# A helical minibinder against CymR

CymR is a bacterial helix-turn-helix transcriptional regulator, and the version used here came from Eubacteriales. The site on it was mostly helical, formed by the start of the chain and a stretch near the C-terminus, with both hydrophobic and charged side chains.

Target sequence: MKLSTRAKYGLKALIDLGLYSEKEAVSLQSIAGRQNISVSYLEQLMALLKKAGLVKSVRGAAGGYFLGRPAEEISVGDILRVLEGGLEAATCPGTEGDGGCQGSDLCVARLVWKRINDSITDAVDTLMLSELIEESRRIHEK

The binder had 65 residues and faced this site with its first and third helices.

Starting binder: SEQAEENERQAQELFARMAAELAFGRLTADELLEILEDAAREHPENDDVQFTALFMTVIVRKLAQ

A model of the two together, with the target as the first chain:
């Protein structure tokens, strides 16, 4: 399993929104600066998140972004699926698509990676964005 | 850059280790949290390790409930 670049930066952007958008919209430029994401890449991520209802935008001089729903109602699994760069533990080495482990009882590596992937998937489907925001807040208050 | 690639490699190694430990259940939650805290302490300026430690800490705590 690896955390894709899209998943990493999308989660960072949503956590940043959770920390800073309680009273006013958060600008794209401020998220990009704090999280070290190029503005162009962040625009692409925000477009996906907006289409899925995870963020909303406000136009004008005081414009920017808010979370589209309460952070307690957004699962991490939903975020990862929206970004399409989700969590994958690994694929079998040397195989893609129709795979080299056709019906082999000896394909233990595939079973190991499936077990790892299923465990993490179950966890992220019960994990809410609010829990990531709270942990981020806890670390920065020290 | 070479530093950015090294930072990401270190974070991927941490993530893969923690995912495997979670799947096979050999370590307690407290032991897993200690590994994550040590990794964050060893790499204070590696933002990728810091984020991975944060993310996996919340997962470990969630699964321990």
């Amino acid at each position: 399993m690896k955390l894709s670049t899209r998943a990493k930066y999308g989660l960072k952007a949503l956590i940043d929104l959770g920390l800073y958008s309680e009273k006013e919209a958060v600008s794209l430029q401020s998220i990009a600066g704090r999280q070290n994401i190029s503005v162009s890449y962040l625009e692409q991520l925000m477009a996906l998140l907006k289409k899925a209802g995870l963020v909303k935008s406000v136009r004008g001089a005081a414009g920017g972004y808010f979370l589209g729903r309460p952070a307690e109602e957004i699962s991490v699994g939903d975020i990862l699926r929206v970004l399409e760069g989700g969590l994958e533990a690994a694929t079998c080495p040397g195989t893609e698509g129709d795979g080299g482990c056709q019906g082999s009882d000896l394909c233990v590596a595939r079973l190991v990676w499936k077990r790892i992937n299923d465990s993490i998937t179950d966890a992220v489907d019960t994990l809410m964005l609010s829990e990531l925001i709270e942990e981020s807040r806890r670390i920065h208050e020290k | 850059s070479e530093q950015a690639e090294e930072n990401e490699r270190q974070a991927q190694e941490l993530f893969a280790r923690m995912a495997a430990e979670l799947a096979f259940g050999r370590l307690t939650a407290d032991e897993l949290l200690e590994i994550l805290e040590d990794a964050a302490r060893e790499h204070p300026e590696n933002d990728d390790v810091q984020f991975t430690a944060l993310f996996m800490t919340v997962i470990v705590r969630k699964l321990a409930q």

All structures and effects on binding described here were computed, and none was measured. Each trial mutated the parent sequence, meaning the best binder up to that point, and mutations were carried forward only when the variant came out ahead in the prediction.

## Contacts along helices 1 and 3

Trial 1 changed aspartate 47 to proline, and predicted affinity was about the same. Asp47, on binder helix 3, had only grazed the target's Lys12 and Asn36, and proline still grazed Lys12. Proline often disrupts helices, but this position seemed to tolerate it. The parent sequence stayed in place.

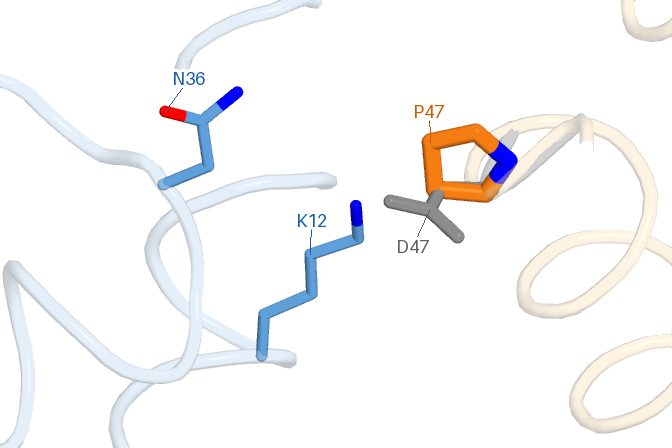
Binder aspartate 47 to proline, with the old side chain in gray, the new one in orange, and target Lys12 and Asn36 in blue. Each close-up shows one of several predicted models, with close polar atoms joined by dashes; a bond that most other predictions lack is treated as absent in the text.

In trial 2, alanine 20 to leucine came out level with the parent sequence in the prediction. Both side chains at this helix 1 position merely brushed target Ile116, so the added bulk found no new packing. The binder's Phe24 also lost its contact with Ile116, at no evident cost.

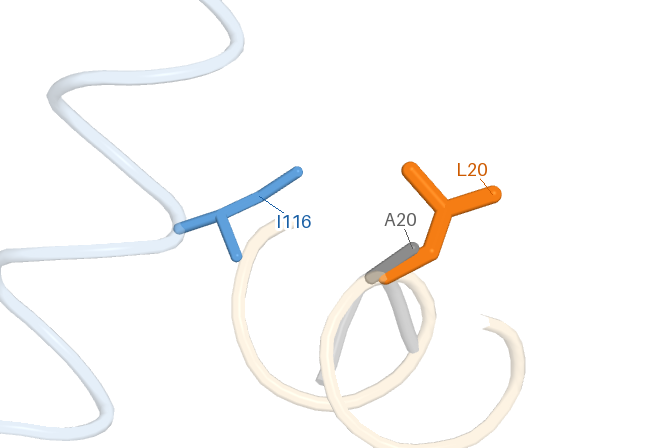
Binder alanine 20 to leucine, beside target Ile116.

Trial 3 took valine 58 to histidine, and predicted affinity was far lower. From helix 3, Val58 had nestled among the target's Leu127, Glu131, Leu132 and Glu135. The variant could not be placed reliably on the target, so its contacts were unknown. A larger, polar ring may simply not have fitted the space that valine filled.

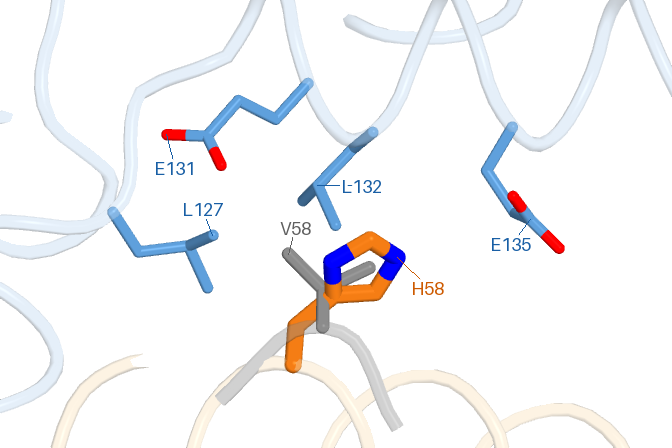
Binder valine 58 to histidine, with target Leu127, Glu131, Leu132 and Glu135.

Mutating phenylalanine 24 to isoleucine in trial 4 left predicted affinity essentially unchanged. The ring on helix 1 had rested against target Val112, Arg115 and Ile116, whereas isoleucine made no consistent contact. Packing also disappeared between binder Ala19 and target Ile120, and between binder Lys62 and target Glu131. The contacts did not explain why these losses were tolerated.

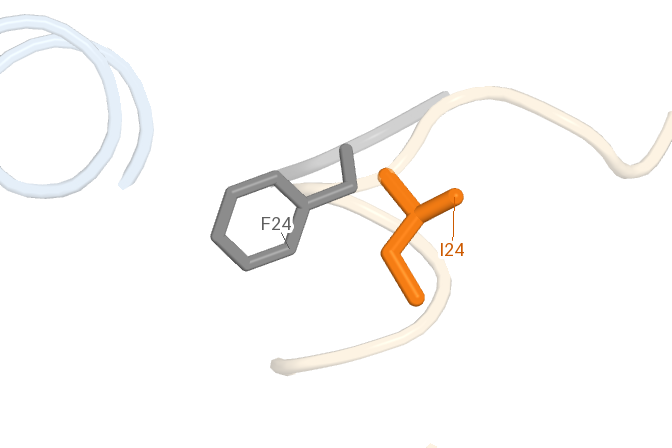
Binder phenylalanine 24 to isoleucine, with the old binder superimposed on the new pose.

Trial 5 combined leucine 22 to methionine with phenylalanine 55 to isoleucine, and the pair came out far behind in the prediction. On helix 1, Met22 lost leucine's faint contact with target Ile120. On helix 3, Phe55 had reached target Leu11, Val76 and Leu132, but isoleucine reached only Leu132. The binder's Phe15 and Phe24 lost contacts too. An underfilled hydrophobic pocket at position 55 was a plausible cause, although neither mutation was tested alone.

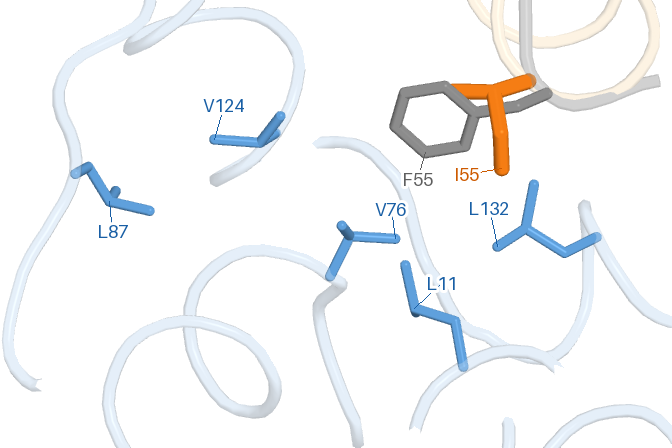
Binder phenylalanine 55 to isoleucine, among target Leu11, Val76, Leu87, Val124 and Leu132.

Trial 6, arginine 61 to methionine, made no appreciable difference to predicted affinity. Arg61 on helix 3 had formed a salt bridge with target Glu135 while lying near the positive charge of target Arg138. Methionine only skimmed Glu135. Removing an attraction and a repulsion together may have balanced out, and the starting binder remained the parent sequence.

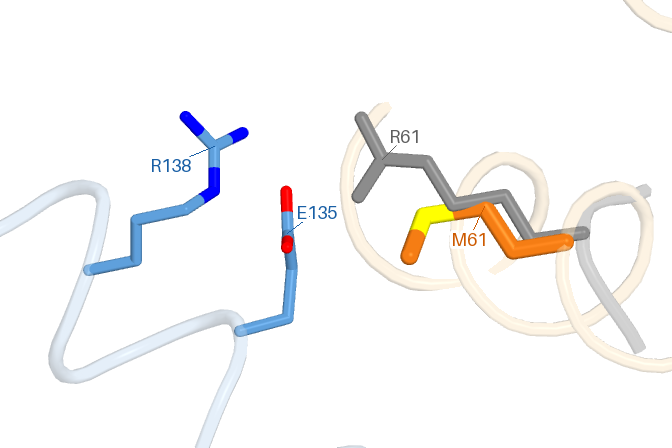
Binder arginine 61 to methionine, near target Glu135 and Arg138.

## The target surface around Thr126 and Ile120

Trial 7 changed lysine 62 to histidine, and predicted affinity was higher. Near the end of helix 3, lysine had made a hydrogen bond to the backbone of target Thr126 and a salt bridge with target Glu131. Histidine kept the backbone bond, made hydrogen bonds to both side chains in place of the salt bridge, and added packing against target Leu127. Binder Phe55 also gained contact with target Leu3. A compact ring able to donate and accept hydrogen bonds appeared to suit this partly polar patch, and His62 entered the parent sequence.

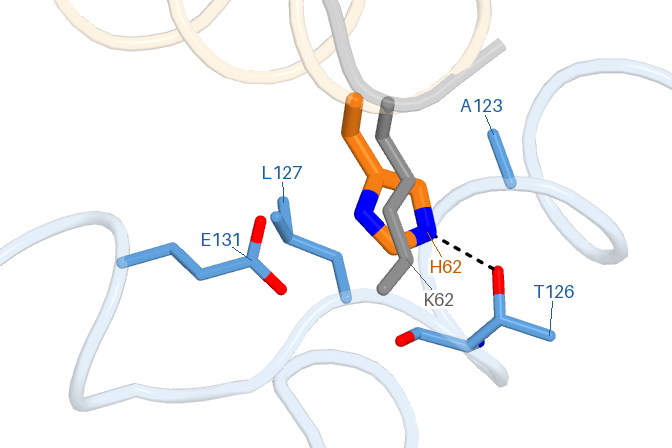
Binder lysine 62 to histidine, with target Ala123, Thr126, Leu127 and Glu131.

In trial 8, leucine 22 to isoleucine came out ahead in the prediction and was carried forward. Leucine had scarcely reached target Ile120, while isoleucine packed against it, and binder Phe51 picked up target Ile15. Leucine and isoleucine are the same size but branch at different carbons, so the gain probably reflected a better match of shape.

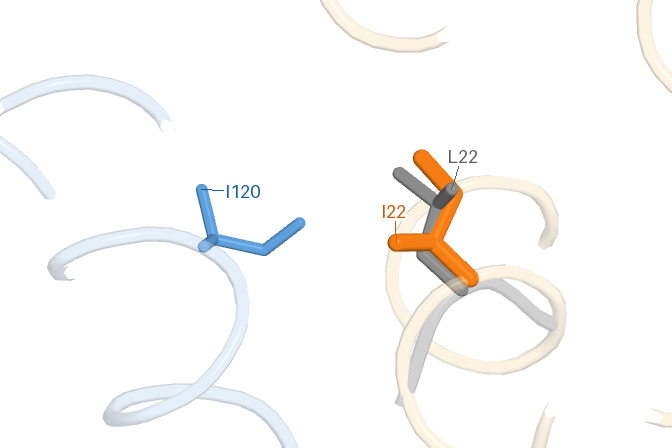
Binder leucine 22 to isoleucine, beside target Ile120.

With histidine 62 to valine in trial 9, predicted affinity was lower. Valine made only glancing contact with target Thr126, Leu127 and Glu131, and its short hydrocarbon side chain could form none of histidine's hydrogen bonds. The result suggested that this position needed reach, polar atoms or both.

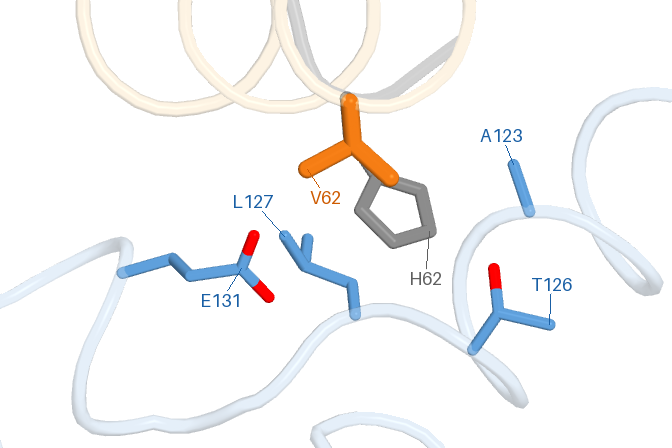
Binder histidine 62 to valine, with target Ala123, Thr126, Leu127 and Glu131.

## The target's N-terminal segment

Trial 10 paired glutamate 8 to tryptophan with phenylalanine 51 to leucine, and the variant fell far behind in the prediction. Glu8 on binder helix 1 had lain just within reach of target Lys8. Phe51 on helix 3 had been surrounded by target Leu3, Lys8, Leu11, Lys12 and Ile15. No dependable model of the new complex emerged. Losing so well embedded a ring could have been responsible, but so could adding the bulky tryptophan.

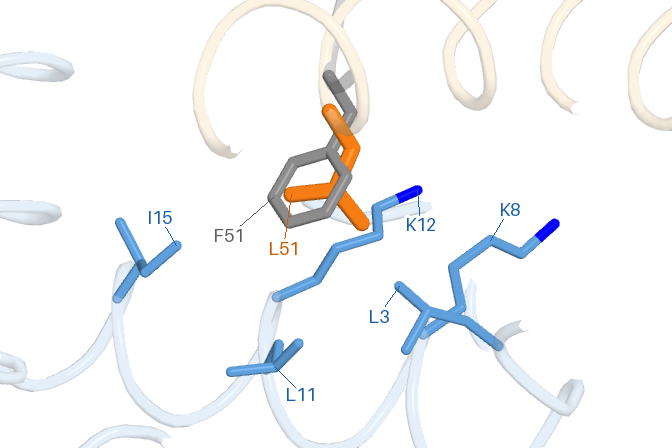
Binder phenylalanine 51 to leucine, with target Leu3, Lys8, Leu11, Lys12 and Ile15.

Trial 11 changed aspartate 47 to tryptophan and phenylalanine 51 to glutamine, giving a much lower predicted affinity. In this parent sequence Asp47 formed a salt bridge with target Lys12, which tryptophan exchanged for packing on target Lys8, Tyr9 and Lys12. Gln51 retained only Lys8 among the ring's partners. Binder Asp48 and Thr52 gained hydrogen bonds, while binder Phe15 and Ile22 lost packing. The new contacts apparently could not offset the losses, though the two mutations' effects could not be separated.

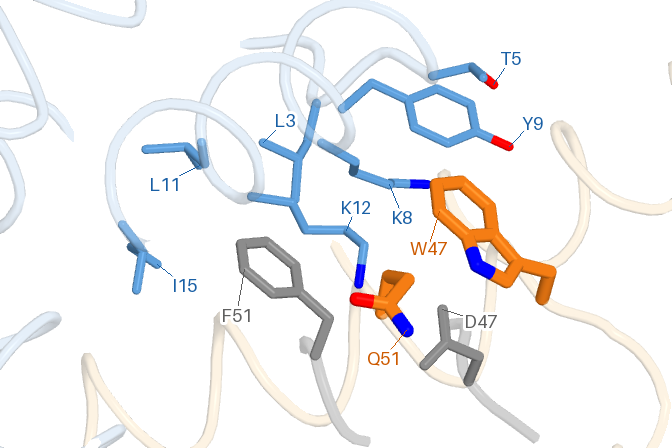
Binder phenylalanine 51 to glutamine and aspartate 47 to tryptophan, with target Leu3, Thr5, Lys8, Tyr9, Leu11, Lys12 and Ile15.

Phenylalanine 15 to methionine, in trial 12, came out behind in the prediction. From helix 1, methionine still lay against target Met1, Lys2 and Leu3, but it missed Leu87, and binder Phe55 lost target Leu132. A flat, rigid ring may have supported the target's N-terminal loop better than a flexible chain did.

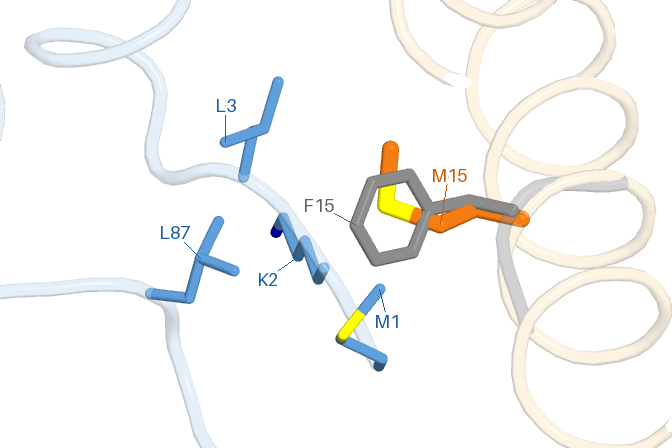
Binder phenylalanine 15 to methionine, with target Met1, Lys2, Leu3 and Leu87.

Trial 13 joined phenylalanine 15 to tyrosine with valine 58 to threonine. Predicted affinity was higher, and both mutations passed into the parent sequence. Tyr15 kept target Met1, Lys2 and Leu3 but not Leu87, while Thr58 kept target Leu127, Glu131 and Leu132 but not Glu135. Binder Arg61 and His62 gained packing on target Arg138 and Glu131, respectively, and binder Phe55 lost target Leu132. Threonine resembles valine in shape but carries a hydroxyl, which may have suited a spot bordered by glutamates. This trial alone could not assign the credit.

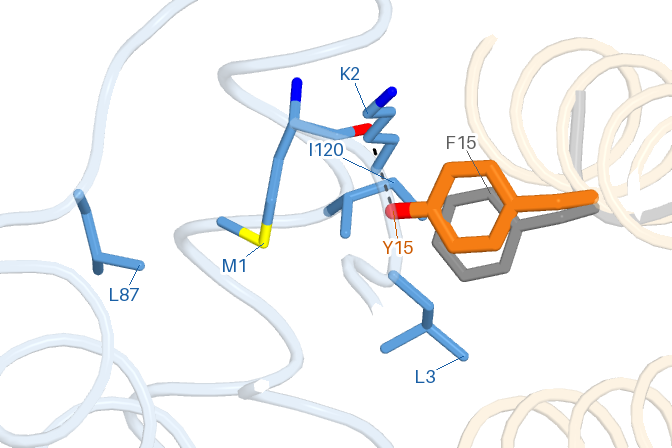
Binder phenylalanine 15 to tyrosine, with target Met1, Lys2, Leu3, Leu87 and Ile120.

## The rim and the core of the interface

In trial 14, leucine 63 to phenylalanine sharply lowered predicted affinity. Either side chain, at the end of helix 3, touched target Ala123. The losses lay elsewhere, as binder Tyr15, Ile22 and Phe51 parted from target Leu3, Ile120 and Ile15, respectively. The larger ring may have shifted the whole binder and loosened distant packing.

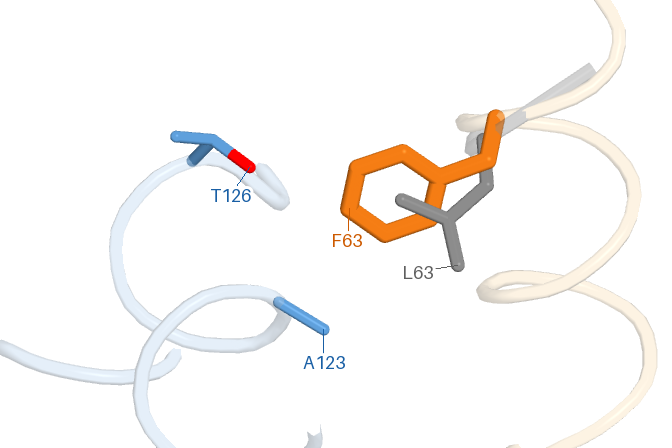
Binder leucine 63 to phenylalanine, near target Ala123 and Thr126.

Trial 15 returned tyrosine 15 to phenylalanine, and the prediction was roughly a tie, so Tyr15 stayed. Both rings covered target Met1, Lys2 and Leu3. Because this variant kept Thr58, it implied that the tyrosine hydroxyl mattered little and that threonine had probably supplied most of the gain in trial 13.

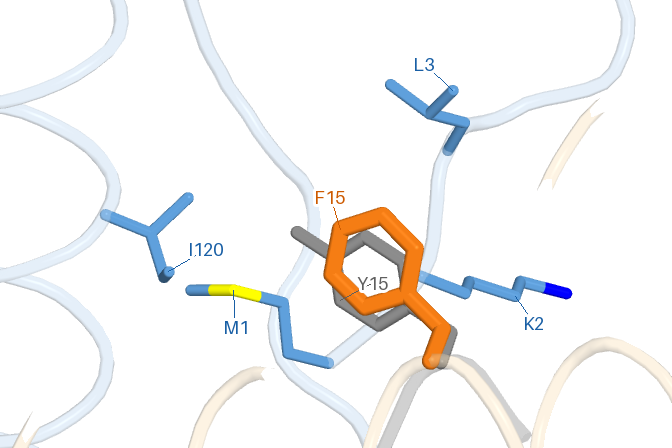
Binder tyrosine 15 to phenylalanine, with target Met1, Lys2, Leu3 and Ile120.

When trial 16 changed histidine 62 to phenylalanine, predicted affinity was far lower. Phenylalanine preserved the packing against target Thr126, Leu127 and Glu131 but made no hydrogen bonds. Binder Phe51 also lost target Ile15, and binder Leu63 lost target Ala123. Together with the valine result, this suggested that histidine's polar nitrogens mattered and that a ring alone was insufficient.

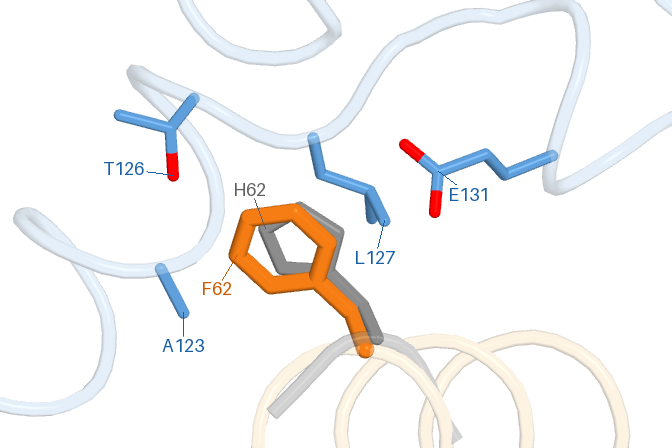
Binder histidine 62 to phenylalanine, with target Ala123, Thr126, Leu127 and Glu131.

Trial 17, glutamine 12 to glycine, came out neither ahead nor behind in the prediction and was not kept. Gln12 on helix 1 had leaned on target Lys2, while glycine hardly reached Lys2 or its neighbor Met1. Binder Phe55 lost target Val76 as well. Neither of the lost contacts appeared essential.

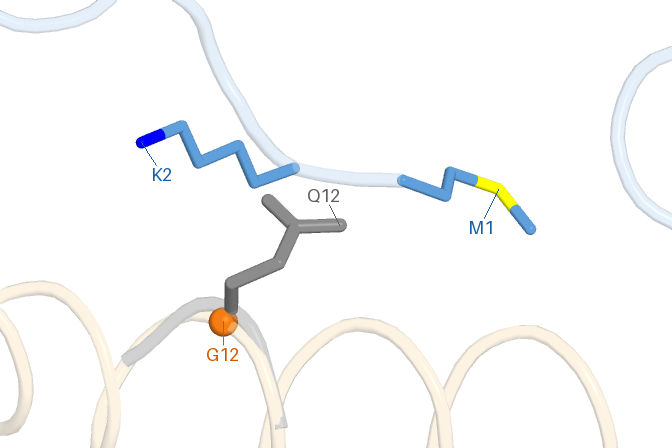
Binder glutamine 12 to glycine, beside target Met1 and Lys2.

Changing phenylalanine 51 to aspartate in trial 18 lowered predicted affinity. Aspartate packed against target Lys12 and formed a salt bridge with it, but gave up target Leu3, Lys8, Leu11 and Ile15. Binder Phe55 traded target Val76 for Val124. With position 51 mutated alone, a favorable charge pair seemed a poor substitute for broad hydrophobic packing.

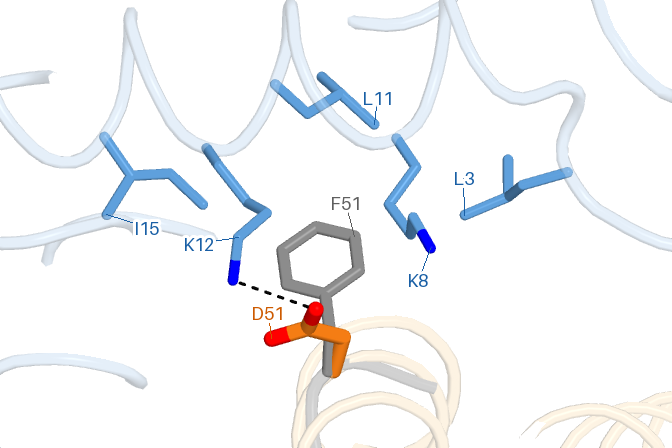
Binder phenylalanine 51 to aspartate, with target Leu3, Lys8, Leu11, Lys12 and Ile15.

Trial 19 took threonine 58 to tryptophan and came out far behind in the prediction. Tryptophan kept target Leu132 and reached Ile15, but left Leu127 and Glu131. Binder Phe55 and Ile59 gained target Leu80 and Val124, while binder Ile22, Phe51 and Leu54 lost target Ile120, Ile15 and Ser136, respectively. As with histidine at this position, the side chain was probably too large, here forcing the interface to rearrange.

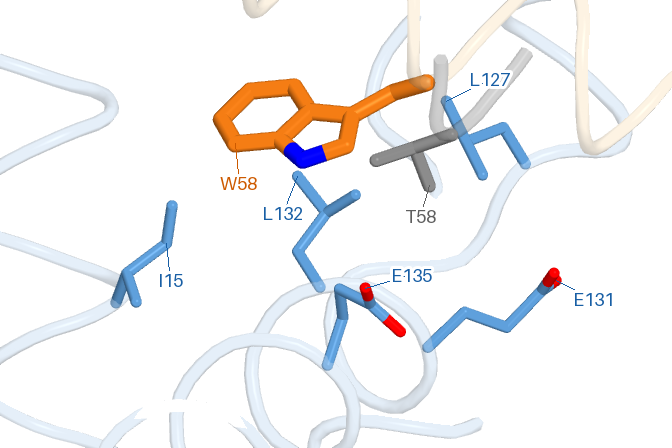
Binder threonine 58 to tryptophan, with target Ile15, Leu127, Glu131, Leu132 and Glu135.

## The whole interface

The best design overall was the variant from trial 13. It differed from the start by phenylalanine 15 to tyrosine, leucine 22 to isoleucine, valine 58 to threonine and lysine 62 to histidine. Its predicted affinity was far higher than that of the starting binder, and its interface was modelled with confidence.

Final binder: SEQAEENERQAQELYARMAAEIAFGRLTADELLEILEDAAREHPENDDVQFTALFMTTIVRHLAQ

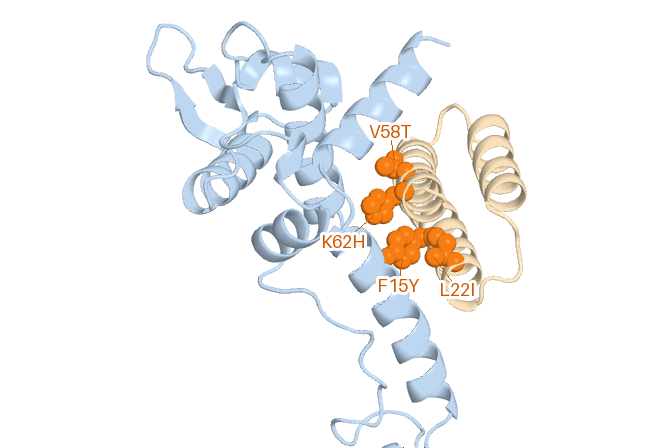
The whole final complex, with the target in pale blue, the binder in pale orange, and side chains that differ from the start as orange spheres.

The predictions favored a hydrophobic center on binder helix 3, with Phe51 against the target's Leu3, Leu11 and Ile15 and, on less direct evidence, Phe55 beside it. Farther along, they favored a small branched residue at 58, probably threonine over valine, and a histidine at 62 that could hydrogen-bond to target Thr126 and Glu131. On binder helix 1, they favored phenylalanine or tyrosine at 15 against the target's N-terminal loop, and isoleucine at 22 against target Ile120.

Binder positions 12, 20, 24, 47 and 61 tolerated the single mutations tried, without benefit. The changes to avoid, according to the predictions, were large rings at 58 or 63, purely hydrophobic side chains at 62, and removal of the aromatic ring at 15 or 51, even when a salt bridge took its place at 51.